Engineer: The target is an archaeal ribosomal protein eL8/eL30/eS12/Gadd45 domain-containing protein.

Target sequence: MSKLIAKIVRNAMASNSCRIGSREVLKDINSAKLIICSRSVSRDVVERLRSNGNSSAYIYTIDKNSMELGRLCGKPFRISIISVMDVSKEDLDALIAEAKTEGSKEGGAFINQ

Starting nanobody, numbered sequentially: QVQLVESGGGSVQAGGSLRLSCAASGYTDDNYLMAWFRQAPGKGDERVAVIIPSSGYTNYADSVKGRFTISQDNAKNTVYLQMNSLKPEDTALYYCASWDVINIFDNTPNWGQGTQVTVSS

Structure prediction before any mutation:
């Protein structure tokens, strides 16, 4: 899971197709295909992202704090929320399949466990 | 709510074929993921194949690649597992599961009851 996320984010950063921080993510939310949240982001914030406008983005909560997520993204600073506008269908589907079928808290997303 | 009914299990000789079906009811759209799992005697569960009907994404366990094919009939909300070139080690209880792919907070799957597959040498 972490290798797949790092690949997606690195490609998006190389093509300037990501946004960092809640304000920038919300500003361009209708263009997002994937939104990655650190585990410290509250459920209320995630629900607000989901209900905002016409977004069809997949929202993934990774089991990492903001420092760890920043490091995963190759950045020396904290990242709580990052959105990705350019991700392959195959990579996105692989992420969804692994997030659903592994049934663990590793890699985030499972709040009702 | 969502209910899954498996069918198509049975006994075959090695080298034979079977086609399993997993019929889903209670879905209002195609925003779900389906998977086949199997449990062999004395072993843990193995994820055999995964499909996302809305995108056509599929993935397989290495043990079944090239022999098994997962497919769908969107009109019937039914997912199939075509199992070819069956081996005795494919003997297991096969069961399907489904997830809502939109709700990131609900990873509780809906399970079927399972259908037995027995492959004799």
């Amino acid at each position: 899971m972490s290798k797949l996320i790092a690949k997606i984010v690195r490609n998006a950063m190389a093509s300037n197709s990501c946004r960092i921080g809640s304000r920038e993510v919300l500003k361009d939310i209708n263009s997002a295909k994937l939104i990655i949240c650190s585990r410290s982001v509250s459920r209320d914030v995630v629900e607000r992202l989901r209900s905002n406008g016409n977004s069809s983005a997949y929202i993934y909560t990774i089991d990492k704090n903001s420092m760890e997520l920043g490091r995963l993204c190759g950045k020396p600073f904290r990242i709580s929320i990052i959105s990705v506008m350019d991700v392959s269908k195959e990579d996105l589907d692989a992420l969804i399949a692994e997030a659903k079928t592994e049934g663990s808290k590793e890699g985030g997303a499972f709040i009702n466990q | 709510q969502v209910q899954l009914v498996e069918s198509g299990g049975g006994s075959v000789q090695a080298g034979g074929s079977l086609r399993l079906s997993c019929a889903a009811s209670g879905y209002t759209d195609d925003n779900y993921l389906m998977a086949w799992f199997r449990q062999a005697p004395g072993k843990g569960d193995e994820r055999v194949a995964v499909i996302i009907p809305s995108s056509g994404y599929t993935n397989y366990a290495d043990s079944v690649k090239g022999r098994f094919t997962i497919s769908q009939d969107n009109a019937k909300n039914t997912v199939y597992l075509q199992m070819n070139s069956l081996k005795p080690e494919d003997t297991a209880l096969y069961y399907c599961a489904s997830w809502d792919v939109i709700n990131i907070f609900d990873n509780t799957p809906n399970w079927g009851q399972g259908t037995q597959v027995t492959v004799s040498s």

Analyst: Every structure and binding effect here is a computer prediction, not a measurement.

Engineer: Should the S55R, W99Q variant bind worse than the starting design, our first baseline?

Analyst: Yes, it is predicted to bind far worse, and it has no reliable pose. In the baseline, binder Ser55 in CDR2 hydrogen-bonds to target Asp93. Binder Trp99 in CDR3 lies against target Lys100 and Thr101 and bonds to the lysine's backbone. Glutamine lacks that broad ring and arginine may be too long, but their effects cannot be separated.

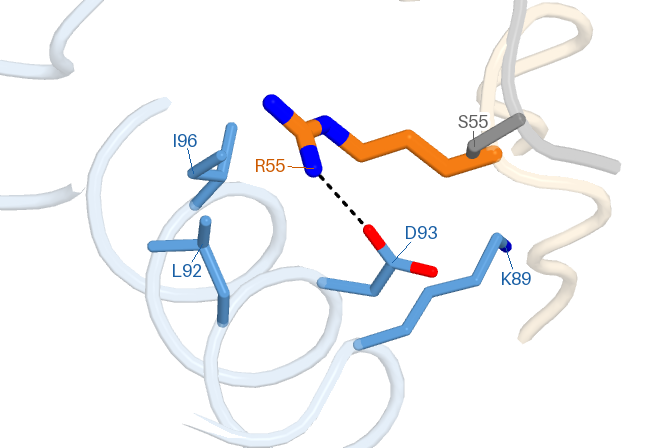
S55R near target Lys89, Asp93 and Ile96, with the old side chain gray, the new one orange and target residues blue. Dashes in these pictures mark polar contacts in a single prediction; some don't hold up in repeat predictions, and the text doesn't count them.

Engineer: Would Y57N with I102Y compromise the binder's hold?

Analyst: Yes, severely, by prediction, and no trustworthy complex emerges. Binder Tyr57 in CDR2 covers Asp93, Ala94 and Ala97 on a target helix, whereas binder Ile102 in CDR3 only grazes target Arg50. Small alanines leave a flat surface that plausibly suits a ring better than asparagine, though the added bulk at binder position 102 could also matter.

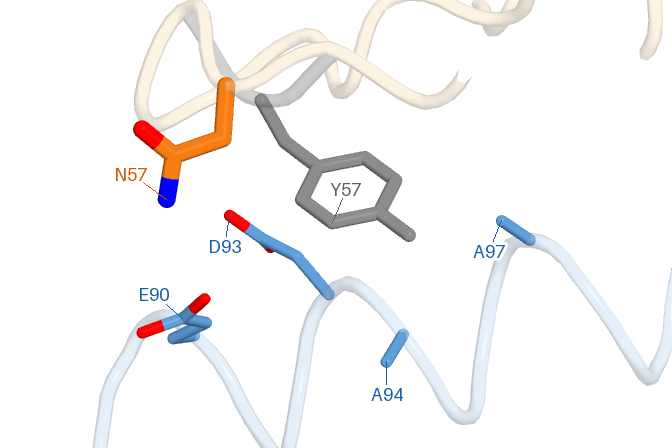
Y57N, overlaid on the baseline pose, near target Asp93, Ala94 and Ala97.

Engineer: Do I52E and F105R make a better or a worse binder?

Analyst: A far worse one is predicted, with its placement unresolved. Binder Ile52 in CDR2 rests on target Asp93 and Ile96, and binder Phe105 in CDR3 on target Arg43, Val46 and Glu47. Each mutation puts a charge in place of a hydrophobic group beside a like-charged target residue, so repulsion is a possible cause.

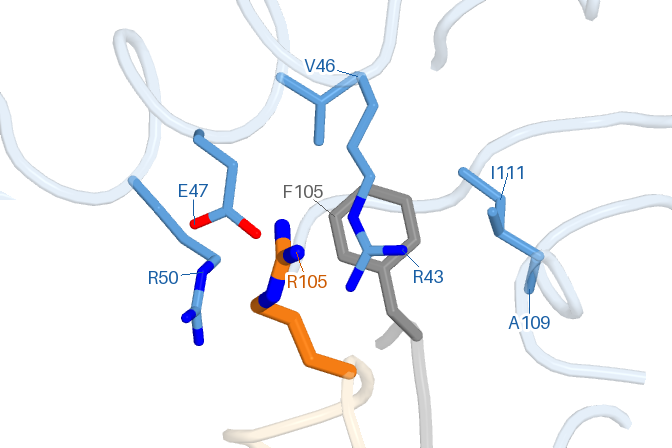
F105R, overlaid on the baseline pose, near target Arg43, Val46, Glu47 and Arg50.

Engineer: Should I52M with W99K bind worse than the baseline?

Analyst: Yes, far worse in the prediction, which settles on no pose. Methionine keeps binder position 52 hydrophobic but is more flexible than isoleucine. Lysine at binder position 99 removes the ring and brings a positive charge toward target Lys100. That looks the harsher change, although neither is isolated.

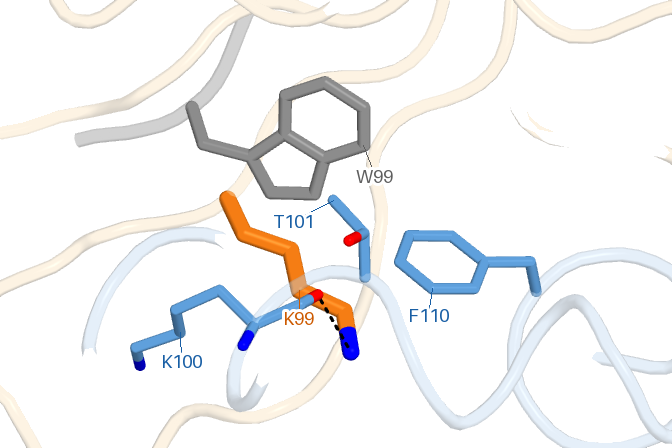
W99K near target Lys100, Thr101 and Phe110.

Engineer: Would D100S, D106Y and N107Y loosen the hold?

Analyst: Yes, a large loss is expected, with no dependable docking. All three CDR3 residues hydrogen-bond to target Lys100, with binder Asp100 and Asp106 using their backbones. A backbone bond can survive a side-chain swap, but losing two acids and adding two rings may reshape the loop around that lysine.

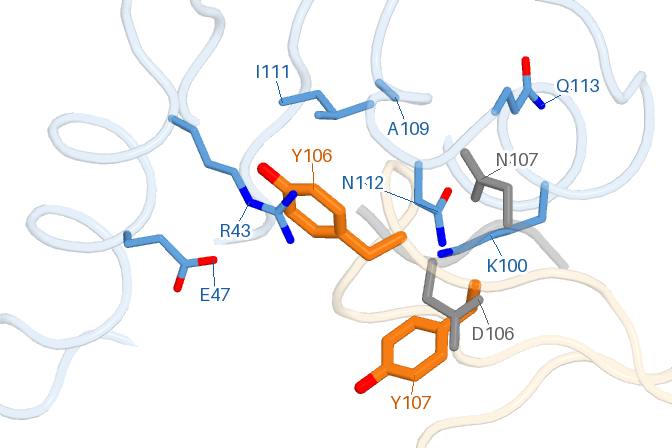
N107Y and D106Y, overlaid on the baseline pose, near target Arg43, Glu47 and Lys100.

Engineer: Is the binder better or worse with Y57L and F105Y?

Analyst: Far worse, as modelled, and its position is uncertain. Leucine gives up the flat ring over target Ala94 and Ala97, while tyrosine adds a hydroxyl to the ring that sits by target Val46. Both look mild, so at least one site may be particular about shape.

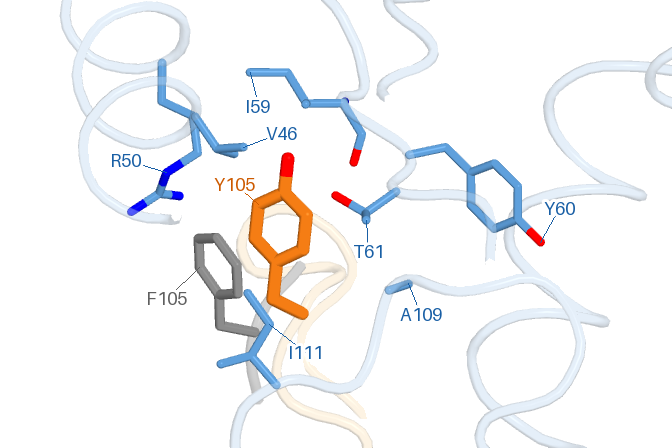
F105Y, overlaid on the baseline pose, near target Val46, Arg50 and Ile59.

Engineer: Should L33W, S55G and Y57Q together bind worse than the baseline?

Analyst: Yes, predicted binding is far worse, without a credible pose. Binder Leu33 in CDR1 touches target Ala97, where tryptophan may be too big. Glycine removes the binder hydroxyl that bonds to target Asp93, and glutamine removes the ring of binder Tyr57. All three disturb the same stretch of target helix.

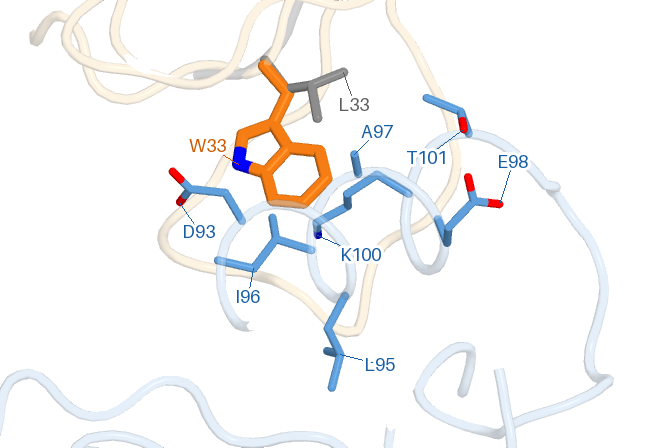
L33W, overlaid on the baseline pose, near target Ile96, Ala97 and Thr101.

Engineer: Would V50K, Y57N and I102Q compromise the hold?

Analyst: Yes, heavily, according to the prediction, and the complex is poorly defined. Binder Val50 in CDR2 just brushes target Ala97 and Thr101, so lysine there might bury a charge. Binder Gln102 replaces only a marginal contact with target Arg50. Y57N is shared with round two, which makes it a suspect without isolating it.

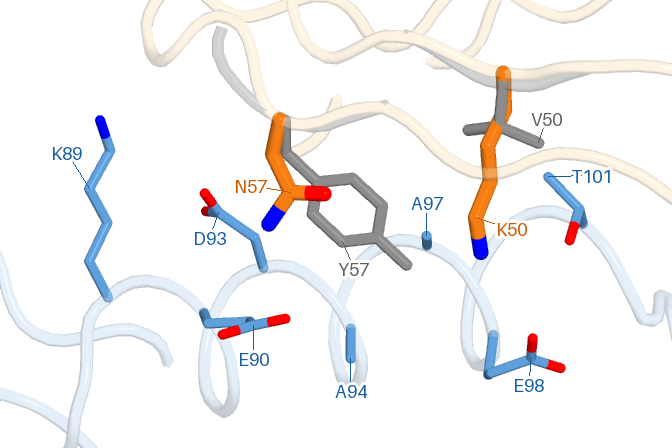
Y57N and V50K, overlaid on the baseline pose, near target Asp93, Ala97 and Thr101.

Engineer: Do L33S and N107D give a better or a worse binder?

Analyst: A far worse one, computationally, with no convincing placement. Aspartate could complement target Lys100, to which binder Asn107 hydrogen-bonds. Serine, though, is too short to replace binder Leu33 against target Ala97, and the resulting gap may be the problem.

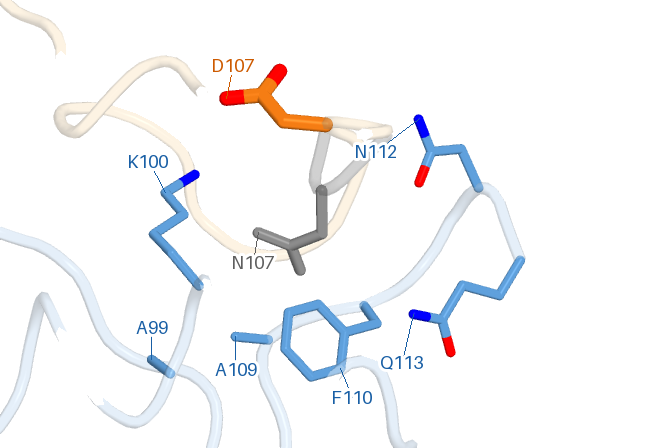
N107D, overlaid on the baseline pose, near target Ala99, Lys100 and Phe110.

Engineer: Should I52V, T58A and N107D bind worse than the baseline?

Analyst: Yes, the prediction is worse, and the binder shifts. Binder Asp107 forms a salt bridge with target Lys100, but binder Trp99 and Asp100 lose their hydrogen bonds to that residue. Binder Val52 keeps target Asp93 and loses Ile96, while binder Tyr57 moves from target Asp93 toward Glu98. Binder position 58 makes no steady contact either way. The shorter valine may let the pose slip, so the baseline stays.

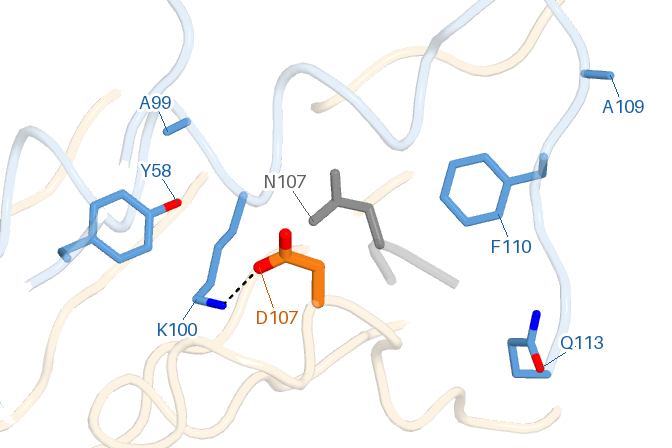
N107D near target Tyr58, Lys100 and Phe110.

Engineer: Would S54R with I102G compromise the hold?

Analyst: Unlikely; the hold is predicted to tighten. Where binder Ile102 only skimmed target Arg50, Gly102 hydrogen-bonds to it through the backbone, and binder Ile104 now rests against it too. Glycine may give CDR3 the freedom to settle closer. Binder position 54 in CDR2 has no steady contact before or after, though its mutation may still contribute. Both mutations enter the baseline.

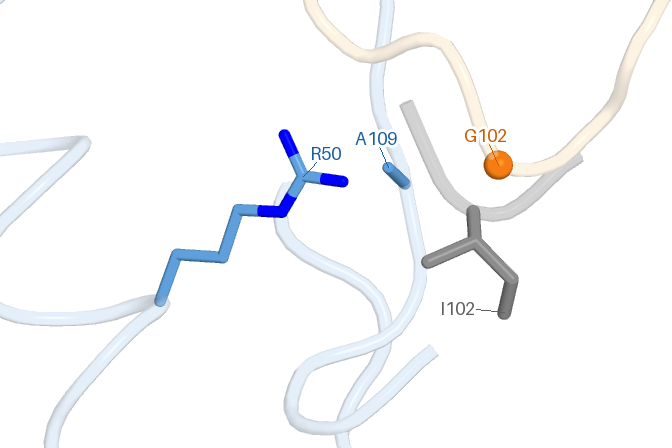
I102G near target Arg50 and Ala109.

Engineer: Do W99Y, N103D and N107D make this binder better or worse?

Analyst: Far better, by prediction. Binder Tyr99 keeps a ring on target Lys100 and Thr101 and hydrogen-bonds to target Ser104 instead of the lysine's backbone. Binder Asp103 retains its backbone bond to target Lys100, while Asp107 lies against that lysine and turns a hydrogen bond into a salt bridge. The binder's framework Phe37 gains target Ser104, and its Val50 gains Ala97. Against that, binder Leu33 loses target Ile96, and binder Arg47 nears the like-charged target Lys105.

Extra negative charge around the lysine plausibly helps, but N107D also appears in two losing variants, so the credit goes to the group. All three join the baseline.

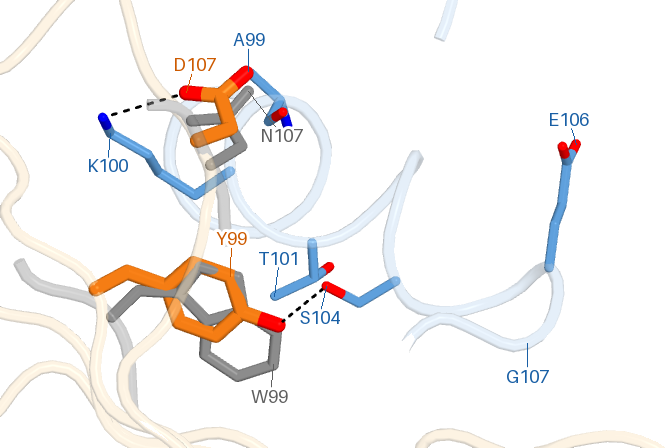
W99Y and N107D near target Lys100, Thr101 and Ser104.

Engineer: Should V101T, I104L and F105N bind worse than this new baseline?

Analyst: Yes, worse in the model, as these CDR3 residues change partners. Binder Thr101 keeps target Ile96 but loses Tyr58. Binder Leu104 leaves target Arg50 and Ile59 for Tyr58, Tyr60 and Ile96. Binder Asn105 abandons the target helix from Arg43 to Arg50, touching Tyr60 and hydrogen-bonding to Thr61 instead. Binder Asp107 also loses its salt bridge. The new contacts apparently do not repay those losses.

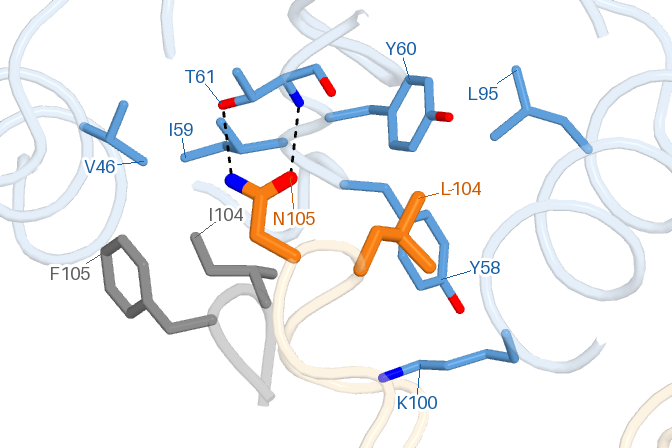
I104L and F105N near target Tyr58, Ile59, Tyr60 and Thr61.

Engineer: Would just I104L and F105N weaken the hold?

Analyst: Yes, a weaker hold is predicted. Both residues make the same moves toward target Tyr60 and Thr61. Binder Asp103 gains a salt bridge with target Arg50, but binder Asp107 loses its own with target Lys100, and binder Val50 leaves target Ala97. This pair therefore does harm even without V101T.

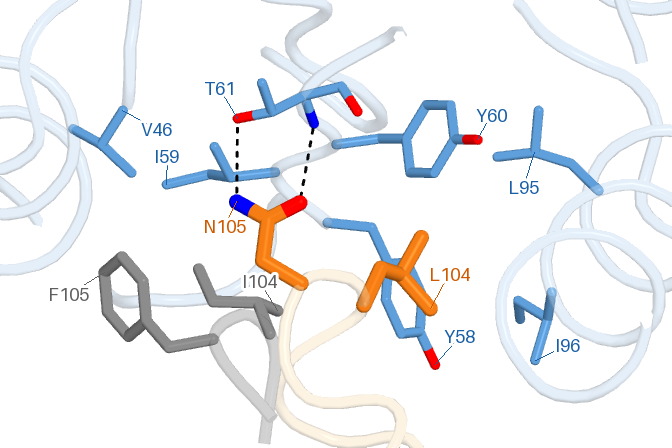
F105N and I104L near target Tyr58, Tyr60 and Thr61, with the old binder overlaid on the new pose.

Engineer: Is the binder better or worse with I52V and F105N?

Analyst: Far worse is the prediction, with a displaced pose. Binder Val52 again loses target Ile96. Binder Asn105 touches and hydrogen-bonds to target Arg50 but gives up Arg43, Val46 and Glu47. Binder Val101 and Ile104 lose target Tyr58 and Arg50, respectively. A new salt bridge from binder Arg54 to target Asp93 seems a poor substitute for so much packing.

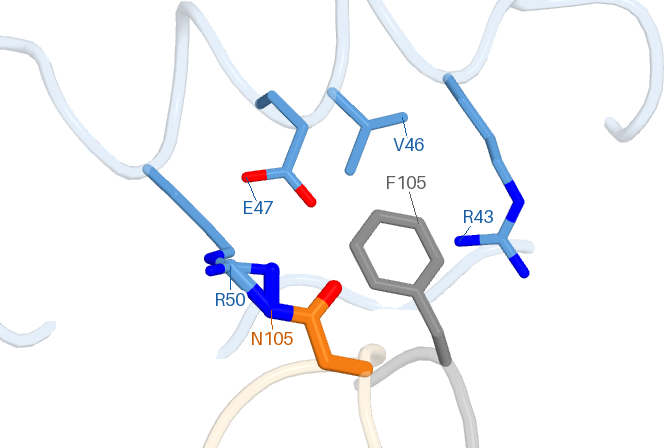
F105N near target Arg43, Val46, Glu47 and Arg50.

Engineer: Should Y57I with F105N bind worse than the baseline?

Analyst: Yes, it is expected to bind far worse, and no firm pose is found. The binder loses one ring from target Asp93 and Ala94 and another from the target helix carrying Val46. Isoleucine is hydrophobic, but its branched shape may not replace a flat aromatic face.

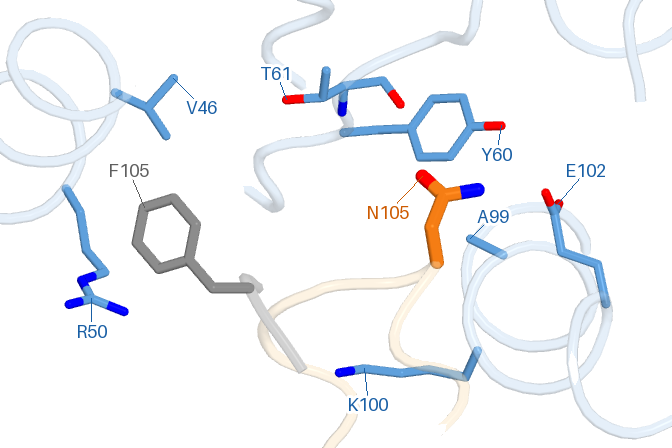
F105N, overlaid on the baseline pose, near target Val46, Arg50 and Thr61.

Engineer: Would Y99H, F105S and D107E compromise the hold?

Analyst: Yes, greatly, as computed, leaving the docking unclear. Histidine may not reach target Ser104 as binder Tyr99 does, and serine cannot cover the patch under binder Phe105. Glutamate keeps the charge facing target Lys100 but extends it by a carbon. Any of them could contribute.

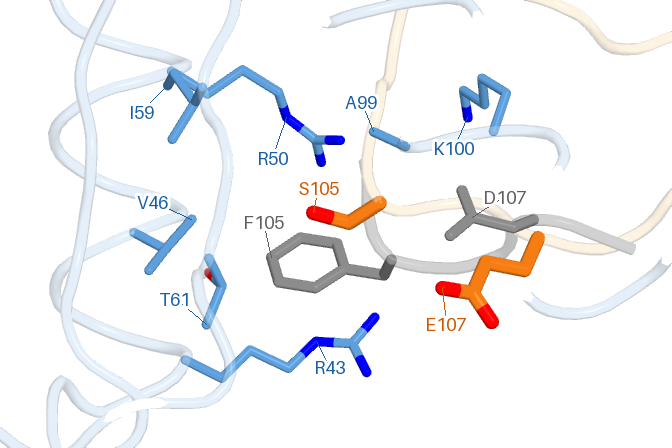
F105S and D107E, overlaid on the baseline pose, near target Val46, Arg50 and Lys100.

Engineer: Do V101T and I104L make a better or a worse binder?

Analyst: A far worse one is predicted. Binder Thr101 keeps only target Ile96, and binder Leu104 trades target Arg50 and Ile59 for Tyr58. Elsewhere, binder Asp45 gains target Lys105, and binder Asp106 a backbone bond to target Lys100. Both mutations roughly preserve size, which suggests that polarity or branching matters here, though the contacts hardly explain so large a drop.

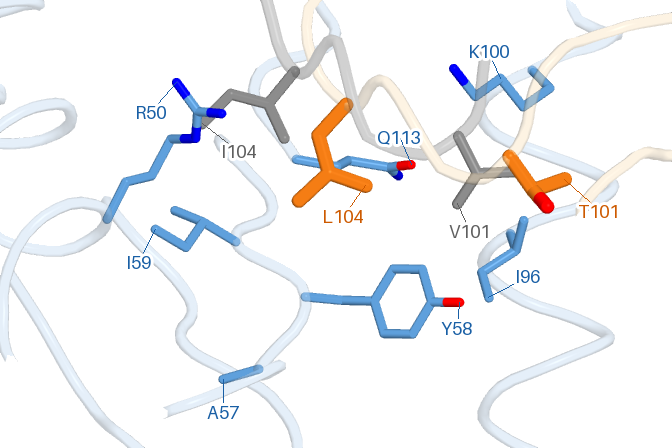
I104L and V101T near target Arg50, Tyr58, Ile59 and Ile96.

Engineer: Should V101T with F105N bind worse than the baseline?

Analyst: Yes, far worse by prediction, and the pose moves. Binder Thr101 again loses target Tyr58, and binder Asn105 merely grazes target Arg50. Binder Ile104 loses that arginine, and binder Val50 loses target Ala97. Round thirteen, which also includes I104L, suffers less, so Leu104 and Asn105 may partly compensate for each other by reaching target Tyr60 and Thr61.

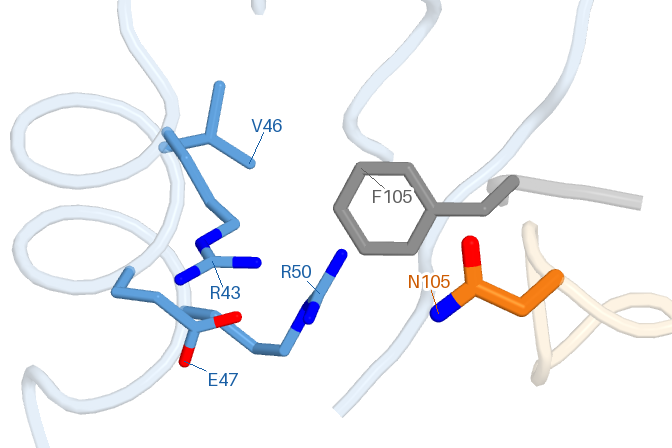
F105N near target Arg43, Val46, Glu47 and Arg50.

Engineer: Which design comes out best overall?

Analyst: The round twelve design, carrying S54R, W99Y, I102G, N103D and N107D. It is predicted to bind far better than the start, with moderate confidence in its interface.

Final sequence: QVQLVESGGGSVQAGGSLRLSCAASGYTDDNYLMAWFRQAPGKGDERVAVIIPRSGYTNYADSVKGRFTISQDNAKNTVYLQMNSLKPEDTALYYCASYDVGDIFDDTPNWGQGTQVTVSS

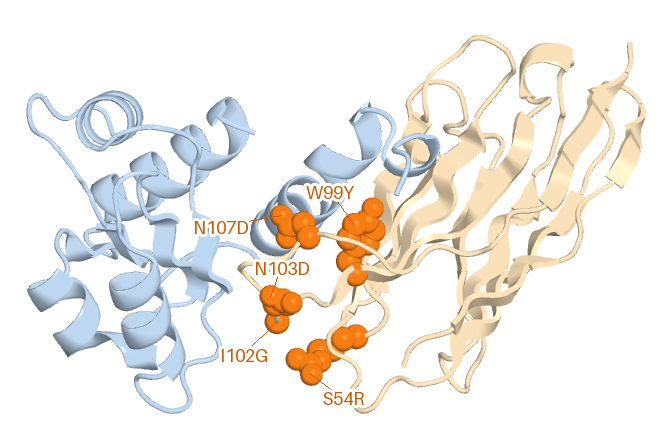
The whole final complex, with the target pale blue, the binder pale orange and side chains that differ from the start as orange spheres.

Engineer: What does this target want from a binder?

Analyst: The predictions favor a CDR3 gathered around target Lys100. That means backbone hydrogen bonds from binder Asp100 and Asp103, a salt bridge from binder Asp107, and a ring at binder position 99, where tyrosine also reaches target Ser104. They favor hydrophobic binder Val101, Ile104 and Phe105 against target Tyr58, Ile59 and the helix from Arg43 to Arg50, with glycine at binder position 102.

Along the target helix from Asp93 to Thr101, they favor keeping the binder's nonpolar Leu33, Val50 and Ile52, its aromatic Tyr57 and the hydroxyl of its Ser55. The binder's framework Arg47 adds a salt bridge to target Glu98.

They disfavor removing the rings at binder positions 57, 99 and 105, shortening binder Ile52, and putting polar or charged groups into the hydrophobic contacts, even when new hydrogen bonds result. Because every round combines mutations, these preferences are firmer for the groups than for any single residue.